Interviewer: What is the target?

Designer: A BON domain-containing protein from the Pseudomonas syringae group, possibly just one domain of it. Its site combines a largely hydrophobic surface of strands and helices with a second helical patch.

Interviewer: The target sequence is MDLIGWNTISPDQAIQVKVQHGRVTLEGDVQWQYQKEAAQKAINTLAGVAGLDNRLIVRPETACLDIKTLIEQALARSSELDASKIRVTAEGNQVRLEGYVHRWRERQAVEHAAWAVPGVKNVDNHLLIN

The starting minibinder is SPEAELMASISKEVFERFKERVEEKGYDPAEVADMGSPLYEDLLELAREIVEKKLKDLGYSDEFIEVIAAVLAPFVQLRYIEYLASQ

The two are predicted to dock like this:
Amino acid sequence: MDLIGWNTISPDQAIQVKVQHGRVTLEGDVQWQYQKEAAQKAINTLAGVAGLDNRLIVRPETACLDIKTLIEQALARSSELDASKIRVTAEGNQVRLEGYVHRWRERQAVEHAAWAVPGVKNVDNHLLIN
Amino acid sequence: SPEAELMASISKEVFERFKERVEEKGYDPAEVADMGSPLYEDLLELAREIVEKKLKDLGYSDEFIEVIAAVLAPFVQLRYIEYLASQ
């Protein structure tokens, strides 16, 4: 049986990974749903894994109603983005991104900011590269 | 704990080496968001390489090393995306 743990973001947000007889157990806290899902998807693609018990708890620091604010704050930190050209619409668990960015990297950075928000289940990225 | 410090060191090394790899190979950094992309596959391989280097001599199995690398890669991916957004 092999076991290791580490802190992801803060001292009170840690995960542990255990492997025993090809069965993987994940325990602990993550900030975002996509982290839990990405870990699960990555492990499910490994040959030799007989099973996965994903016990990760999504424990967000910020409520979902801050989606637009979080993206705008990230955009404001970038001198290369014109945040006034990007519109974020959130409806339930769905996020729609519209407007213009200068580079493909920026398009994906905005989308990842949206996916990072707790409770987001779909991101519809309509950003255009101008 | 010694294990948490080791994993923090591994995570930092993967992140820094990945940042260099993106620049060296000229990948579009936005592709890291796609877990099926060649860039993400490079991240996963780099994570494997570094995790193996640090954990194998401590007696961890090859199976465990694969699992740790697979779990670690998405967290480094997030750190890198946040780094890009902060530039």
């Amino acid at each position: 049986m092999d076991l290791i743990g580490w802190n992801t973001i803060s001292p009170d947000q840690a995960i542990q990974v255990k492997v025993q007889h090809g069965r993987v157990t994940l325990e602990g806290d993550v900030q975002w749903q996509y982290q839990k899902e990405a870990a699960q998807k990555a492990i499910n693609t490994l040959a030799g894994v007989a099973g996965l018990d994903n016990r990760l708890i999504v424990r967000p620091e910020t409520a979902c109603l801050d989606i637009k604010t979080l993206i705008e704050q990230a955009l404001a930190r970038s001198s290369e983005l014109d945040a006034s050209k990007i519109r974020v619409t959130a409806e339930g668990n769905q996020v729609r991104l519209e407007g213009y960015v200068h580079r493909w990297r920026e398009r994906q950075a905005v989308e990842h900011a949206a996916w990072a928000v707790p409770g987001v289940k779909n991101v519809d990225n309509h950003l255009l590269i101008n | 704990s010694p294990e948490a410090e080791l994993m923090a060191s591994i995570s930092k090394e993967v992140f820094e080496r990945f940042k260099e790899r993106v620049e060296e190979k000229g990948y579009d950094p936005a592709e890291v968001a796609d877990m099926g992309s060649p860039l993400y596959e490079d991240l996963l391989e780099l994570a494997r390489e570094i995790v193996e280097k640090k954990l194998k001599d401590l007696g961890y199995s090859d199976e465990f090393i694969e699992v740790i690398a697979a779990v670690l890669a998405p967290f480094v991916q997030l750190r890198y995306i946040e780094y890009l957004a902060s530039q």

How do they meet?

Designer: The binder's helix 4 lies across target residues including W6, V17, V19 and A38. Its helix 1 meets the target's I4 and W6, and helix 2 reaches H112. The structures are modeled, so every binding effect is a prediction, not a measurement.

Interviewer: Start with E63R+F64Y in helix 4. Binder E63 touches the target's V19 and hydrogen-bonds to the G22 backbone, while F64 rests against D2, L3, I4, V17 and V19.

Designer: This candidate is expected to be a weaker binder than the starting design, which remains the running best. No reliable pose emerges. Burying a hydroxyl among hydrophobic side chains may be costly, but the arginine could also be responsible.

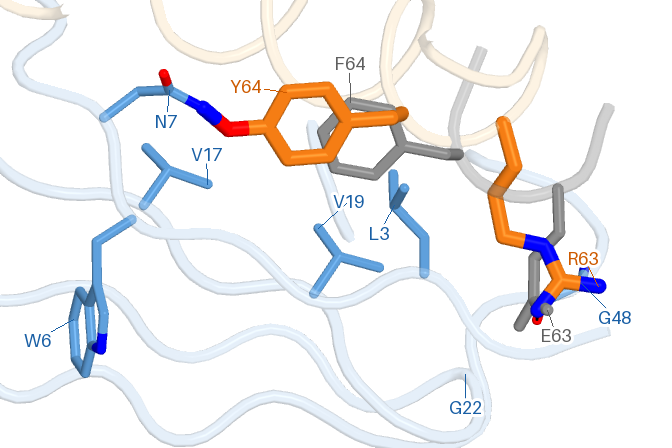
F64Y and E63R near target L3, V17, V19 and G22, with old side chains gray, new ones orange and target residues blue. Here and below, any dashes link polar atoms that lie close in one sampled model; the description keeps to bonds found in a majority of the models.

Interviewer: What about F64M+L72F? Binder L72, also in helix 4, only grazes the target's W6.

Designer: Expect a much weaker binder, with no dependable pose. Flexible methionine may fill the F64 space poorly, or the new ring may crowd helix 4.

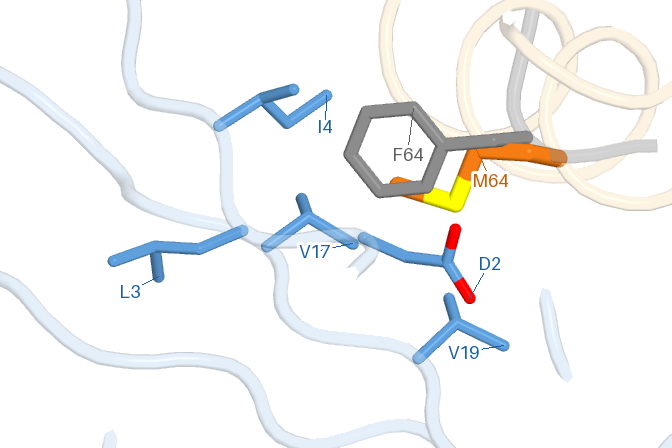
F64M beside target D2, L3, I4, V17 and V19.

Interviewer: And E3D+E63A? Binder E3, in helix 1, leans on the target's I4, and E63 meets V19 and G22.

Designer: That is expected to bind more weakly, and its placement is uncertain. Both swaps shorten a contacting side chain, so either could remove support.

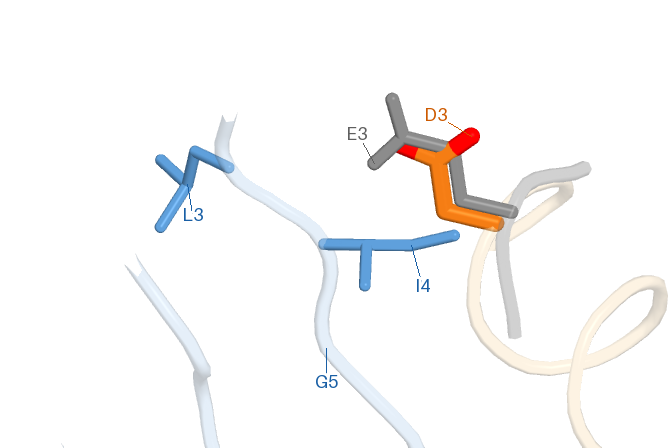
E3D, laid onto the earlier pose, near target L3, I4 and G5.

Interviewer: Take A33T+S61R. Binder A33, in helix 2, touches the target's H112, and loop residue S61 hydrogen-bonds to D2.

Designer: A weaker binder is expected. The pose shifts, T33 meets the target's A116, and R61 hardly reaches D2 despite their opposite charges. Helix 4 also loses contacts. Serine's compact bonding geometry may matter more than charge, though the swaps aren't separated.

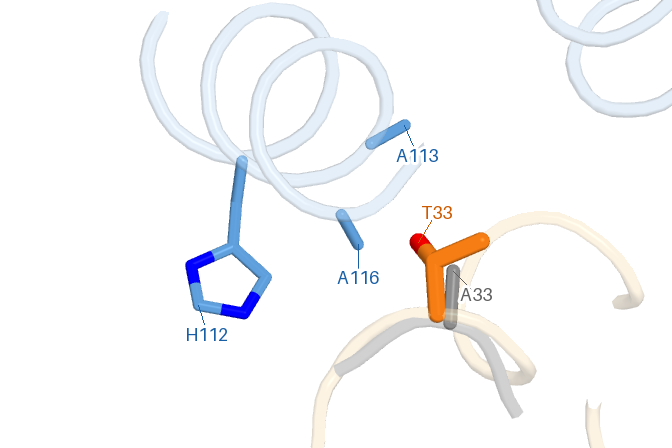
A33T near target H112, A113 and A116, with the old binder laid onto the new pose.

Interviewer: How does F75L+A85H fare? Both are in helix 4, where F75 nestles against the target's T8, I15, V30 and Q35, and A85 brushes A74.

Designer: It too is expected to be a weaker binder, without a settled pose. Leucine may underfill the ring's space, although histidine could contribute.

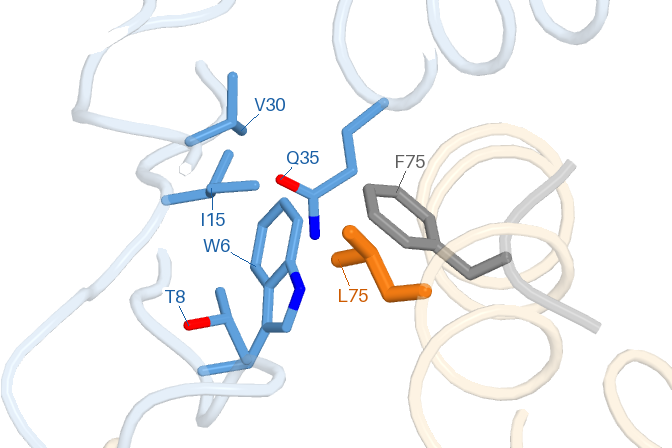
F75L among target W6, T8, I15, V30 and Q35.

Interviewer: Consider A4N. Binder A4, in helix 1, skims the target's G5, W6 and N7.

Designer: This is expected to be a stronger binder and becomes the running best. N4 rests on W6 and hydrogen-bonds to both the backbone and side chain of N7. Its amide seems to reach polar partners that alanine cannot use. Binder E3 also gains a bond to the G5 backbone, and V67 reaches I43.

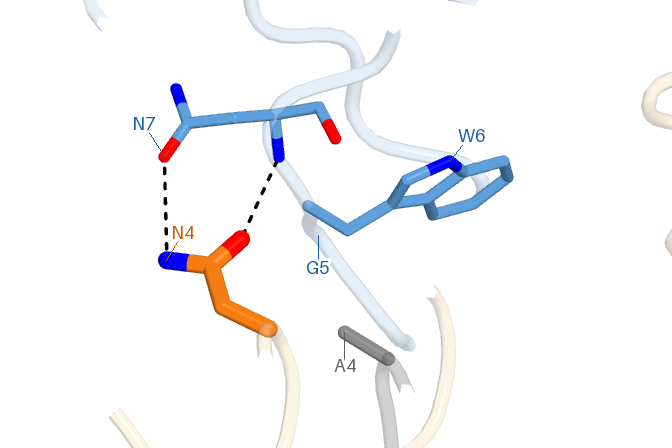
A4N beside target G5, W6 and N7.

Interviewer: What about Q87A? The binder's last residue makes only glancing contact with the target's R77.

Designer: Predicted binding is essentially unchanged, so the running best keeps glutamine. Alanine makes the same faint contact, suggesting this side chain contributes little here.

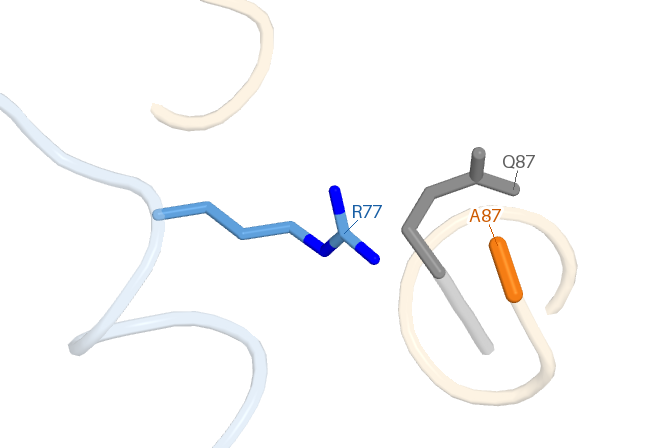
Q87A near target R77.

Interviewer: And F64R+P74M? F64 sits in its hydrophobic cluster, and P74, further along helix 4, touches the target's A38.

Designer: The expectation is a far weaker binder, with no trustworthy pose. Burying arginine's charge is a plausible cause, but replacing proline could also reshape the helix.

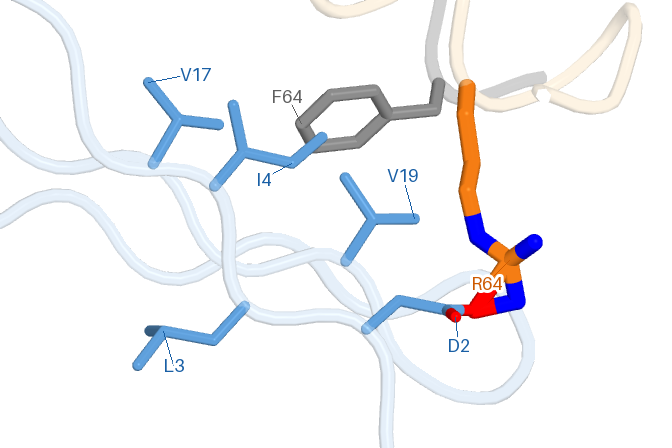
F64R beside target D2, L3, I4, V17 and V19.

Interviewer: Take I81K. In the running best, this helix 4 isoleucine just brushes the target's A116.

Designer: It is expected to be a much weaker binder. The pose is different, and K81 finds no lasting partner. So faint an original contact doesn't explain the loss; perhaps isoleucine supports the binder's own fold.

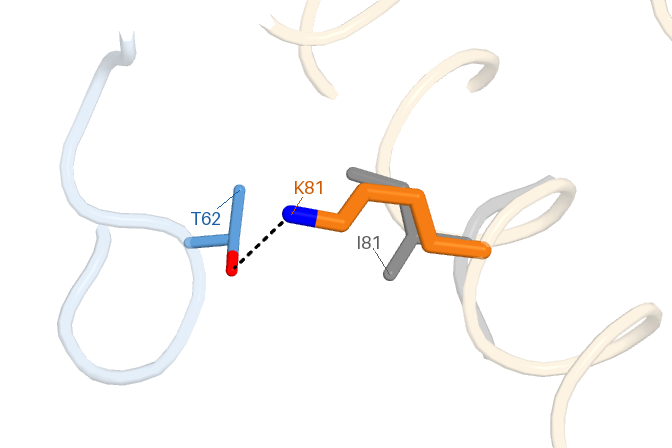
I81K with target T62, the old binder laid onto the new pose.

Interviewer: How about L6F+Y60W? Binder L6, in helix 1, has no consistent target contact, while loop residue Y60 lies against the target's D2.

Designer: Far weaker binding is expected, and no clear pose forms. Both swaps add bulk, which might disturb the binder's own packing or its fit around D2.

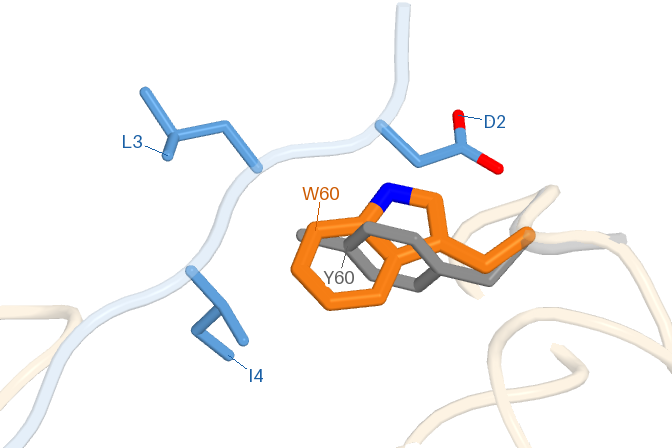
Y60W near target D2, L3 and I4.

Interviewer: Consider E3K+M7A in helix 1. E3 bonds to the target's G5 backbone, and M7 covers I4 and W6.

Designer: This candidate is expected to be a weaker binder. K3 bonds to the L3 backbone instead, and A7 keeps only W6. Binder N4 loses its W6 contact and its bond to the N7 backbone, while V71 loses V17. Either swap may unseat helix 1.

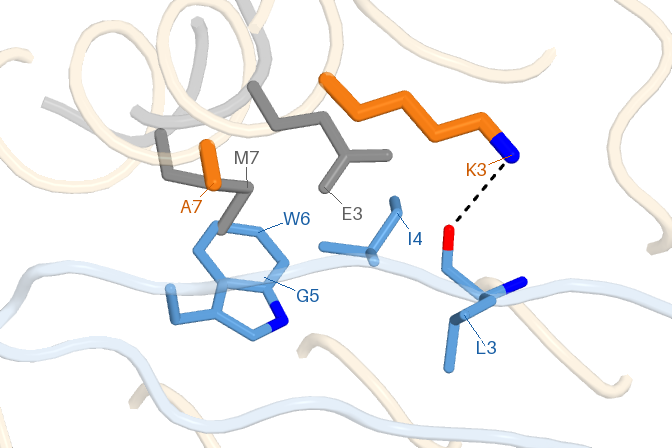
M7A and E3K beside target L3, I4, G5 and W6.

Interviewer: What does Y60L do to the tyrosine's contact with the target's D2?

Designer: We expect a weaker binder, and leucine scarcely touches D2. Binder S61 loses its backbone bond to D2, E3 its bond to G5, and N4 its contact with W6. Tyrosine's shape may help align this whole edge.

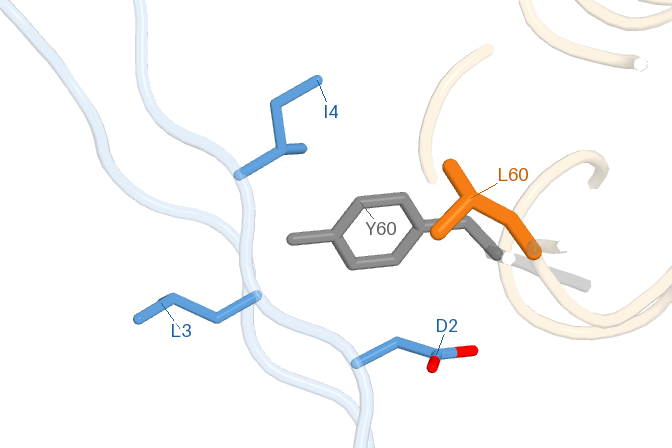
Y60L near target D2, L3 and I4.

Interviewer: And E3A+L6K? Binder E3 holds the target's G5 backbone, and L6 has no regular partner on the target.

Designer: The expected result is a weaker binder. The pose shifts, A3 touches I4, and K6 makes no stable contact. Binder F75 gains the target's I9, but N4 loses W6 and both bonds to N7. Removing a hydrogen bond or charging a possible core position could each displace helix 1.

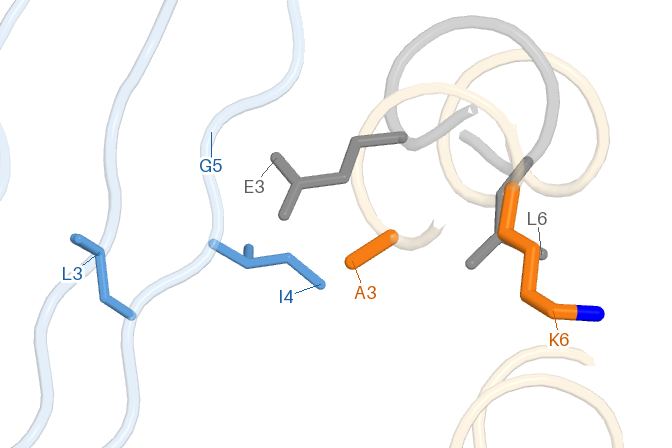
E3A and L6K with target L3, I4 and G5.

Interviewer: Take V67F. This helix 4 valine fits against the target's V19, V24 and I43.

Designer: It is expected to be a far weaker binder, with no credible pose. The ring is probably too large for the space valine occupies.

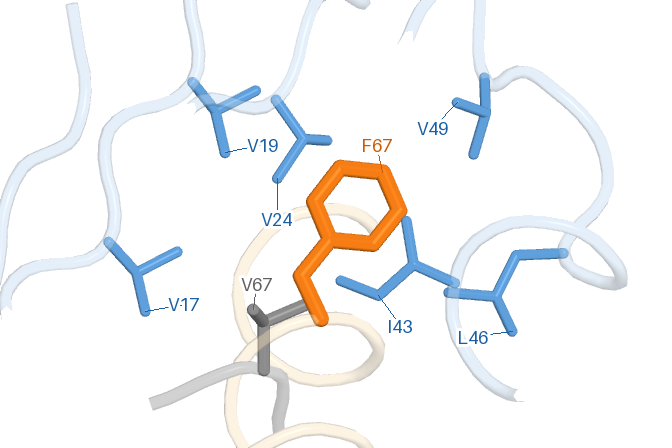
V67F among target V17, V19, V24, I43, L46 and V49.

Interviewer: What about F64I, where the ring touches the target's D2, L3, I4, V17 and V19?

Designer: Binding is expected to be about the same, so F64 stays. Isoleucine keeps all those partners except I4. Binder G59 and Y60 pick up the target's M1, and V67 gains V17, while contacts with D2 and W6 are lost nearby. An aromatic ring appears optional here.

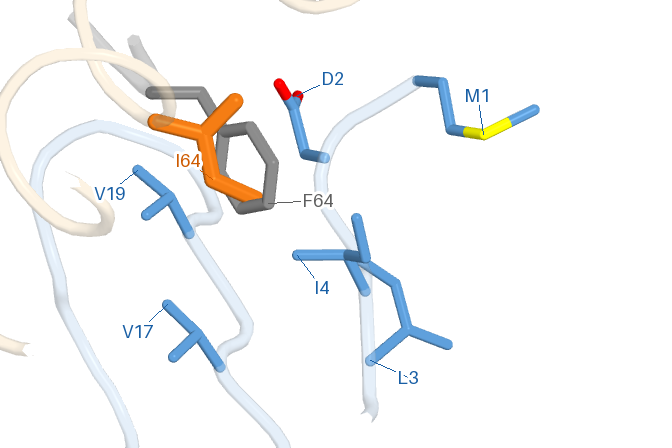
F64I beside target M1, D2, L3, I4, V17 and V19.

Interviewer: Consider A33L+F64E. Binder A33 now has no persistent target contact, and F64 occupies the same cluster.

Designer: A much weaker binder is expected, with its placement unresolved. Glutamate would put a charge among hydrophobic residues and near the target's acidic D2, making it the likelier cause.

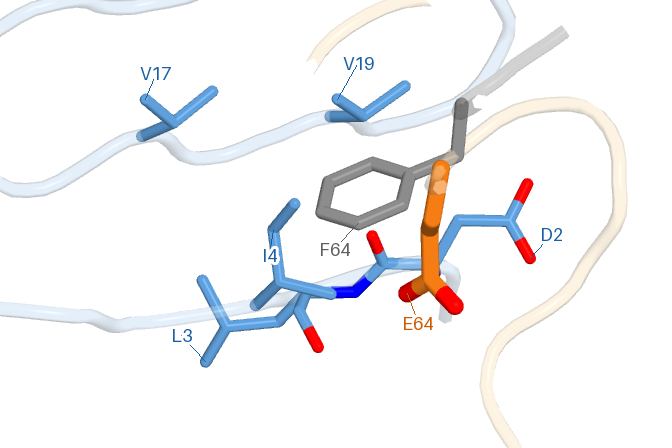
F64E beside target D2, L3, I4, V17 and V19.

Interviewer: And A33L+L78S? A33 sits clear of the target, while L78, in helix 4, leans on its W32.

Designer: This one is expected to be a stronger binder, and both swaps join A4N in the running best. L33 grazes the target's A113, and binder S78 hydrogen-bonds to Y34 and Q35. A small hydroxyl plausibly suits those polar neighbors, though neither swap is tested alone.

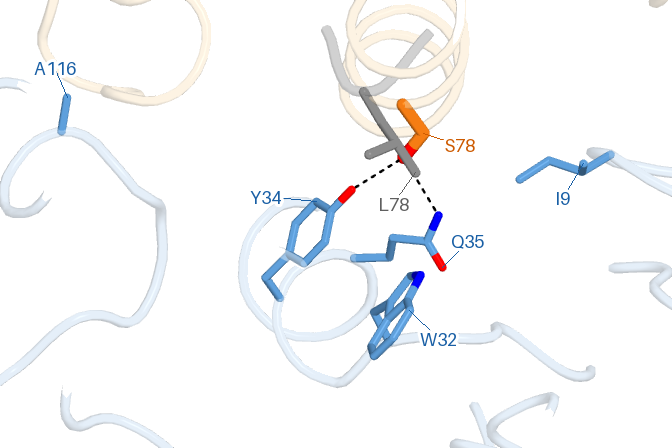
L78S near target W32, Y34 and Q35.

Interviewer: How does E3S+E63L fare? Binder E3 touches the target's I4 and bonds to the G5 backbone, and E63 touches V19.

Designer: It is expected to be a much stronger binder and takes over as the running best. S3 keeps the G5 bond, and L63 contacts both V19 and G48. Binder V71 trades I43 for L26, while the backbones of L84 and Q87 bond to the target's R77. Leucine may suit this nonpolar patch, and serine supplies the bond without a charge, but their shares are unknown.

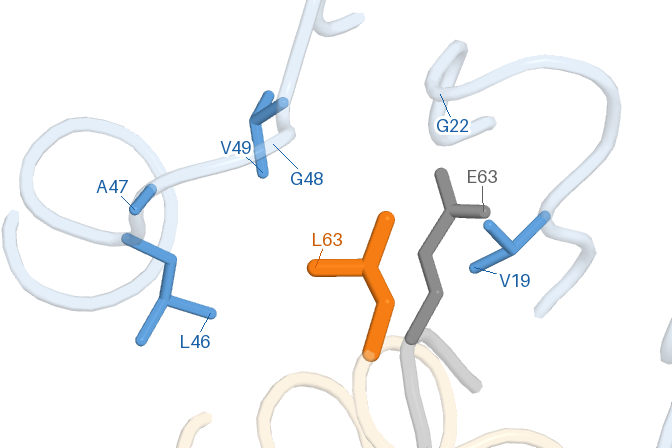
E63L near target V19, G22, L46 and G48.

Interviewer: Take S11E+V71L. Binder S11, in helix 1, makes no steady contact, while V71, in helix 4, meets the target's W6, V17 and L26.

Designer: Expect a weaker binder. E11 finds no partner, and L71 retains only W6. Binder L33 gains the target's A74, but D28 and Q87 lose their bonds to its S78 and R77. Leucine may fit the recess poorly, though the added charge could matter too.

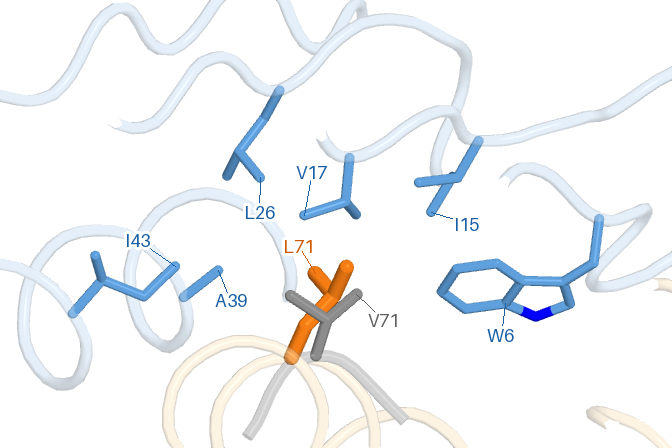
V71L among target W6, I15, V17, L26, A39 and I43.

Interviewer: Which design is best overall?

Designer: The one carrying E3S+A4N+A33L+E63L+L78S. It is expected to be a far stronger binder than the start, and its modeled interface is confident.

Its sequence is SPSNELMASISKEVFERFKERVEEKGYDPAEVLDMGSPLYEDLLELAREIVEKKLKDLGYSDLFIEVIAAVLAPFVQSRYIEYLASQ

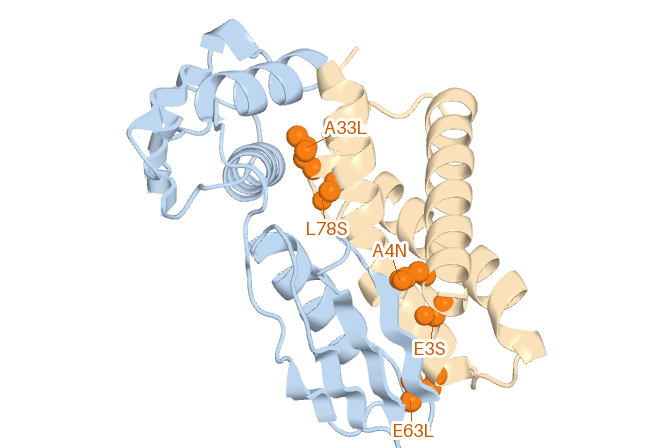
The final complex, with the target pale blue, the binder pale orange and side chains that differ from the start as orange spheres.

Interviewer: What does this target want from a binder?

Designer: The predictions favor a closely fitted hydrophobic face on binder helix 4: leucine at 63, phenylalanine or isoleucine at 64, valine at 67 and 71, and I68 and F75 alongside. M7 adds cover over the target's I4 and W6.

Around that face, they favor compact hydrogen-bonding residues: binder S3 and N4 for the target's G5 and N7, S61 beside Y60 for D2, and S78 for Y34 and Q35. Binder L33 and the tail engage the second patch at H112, A113 and R77.

They disfavor a bulky ring at 67, leucine at 60, lysine at 81 and, probably, charge at 64. Preferences drawn from paired swaps remain less certain than those from single ones.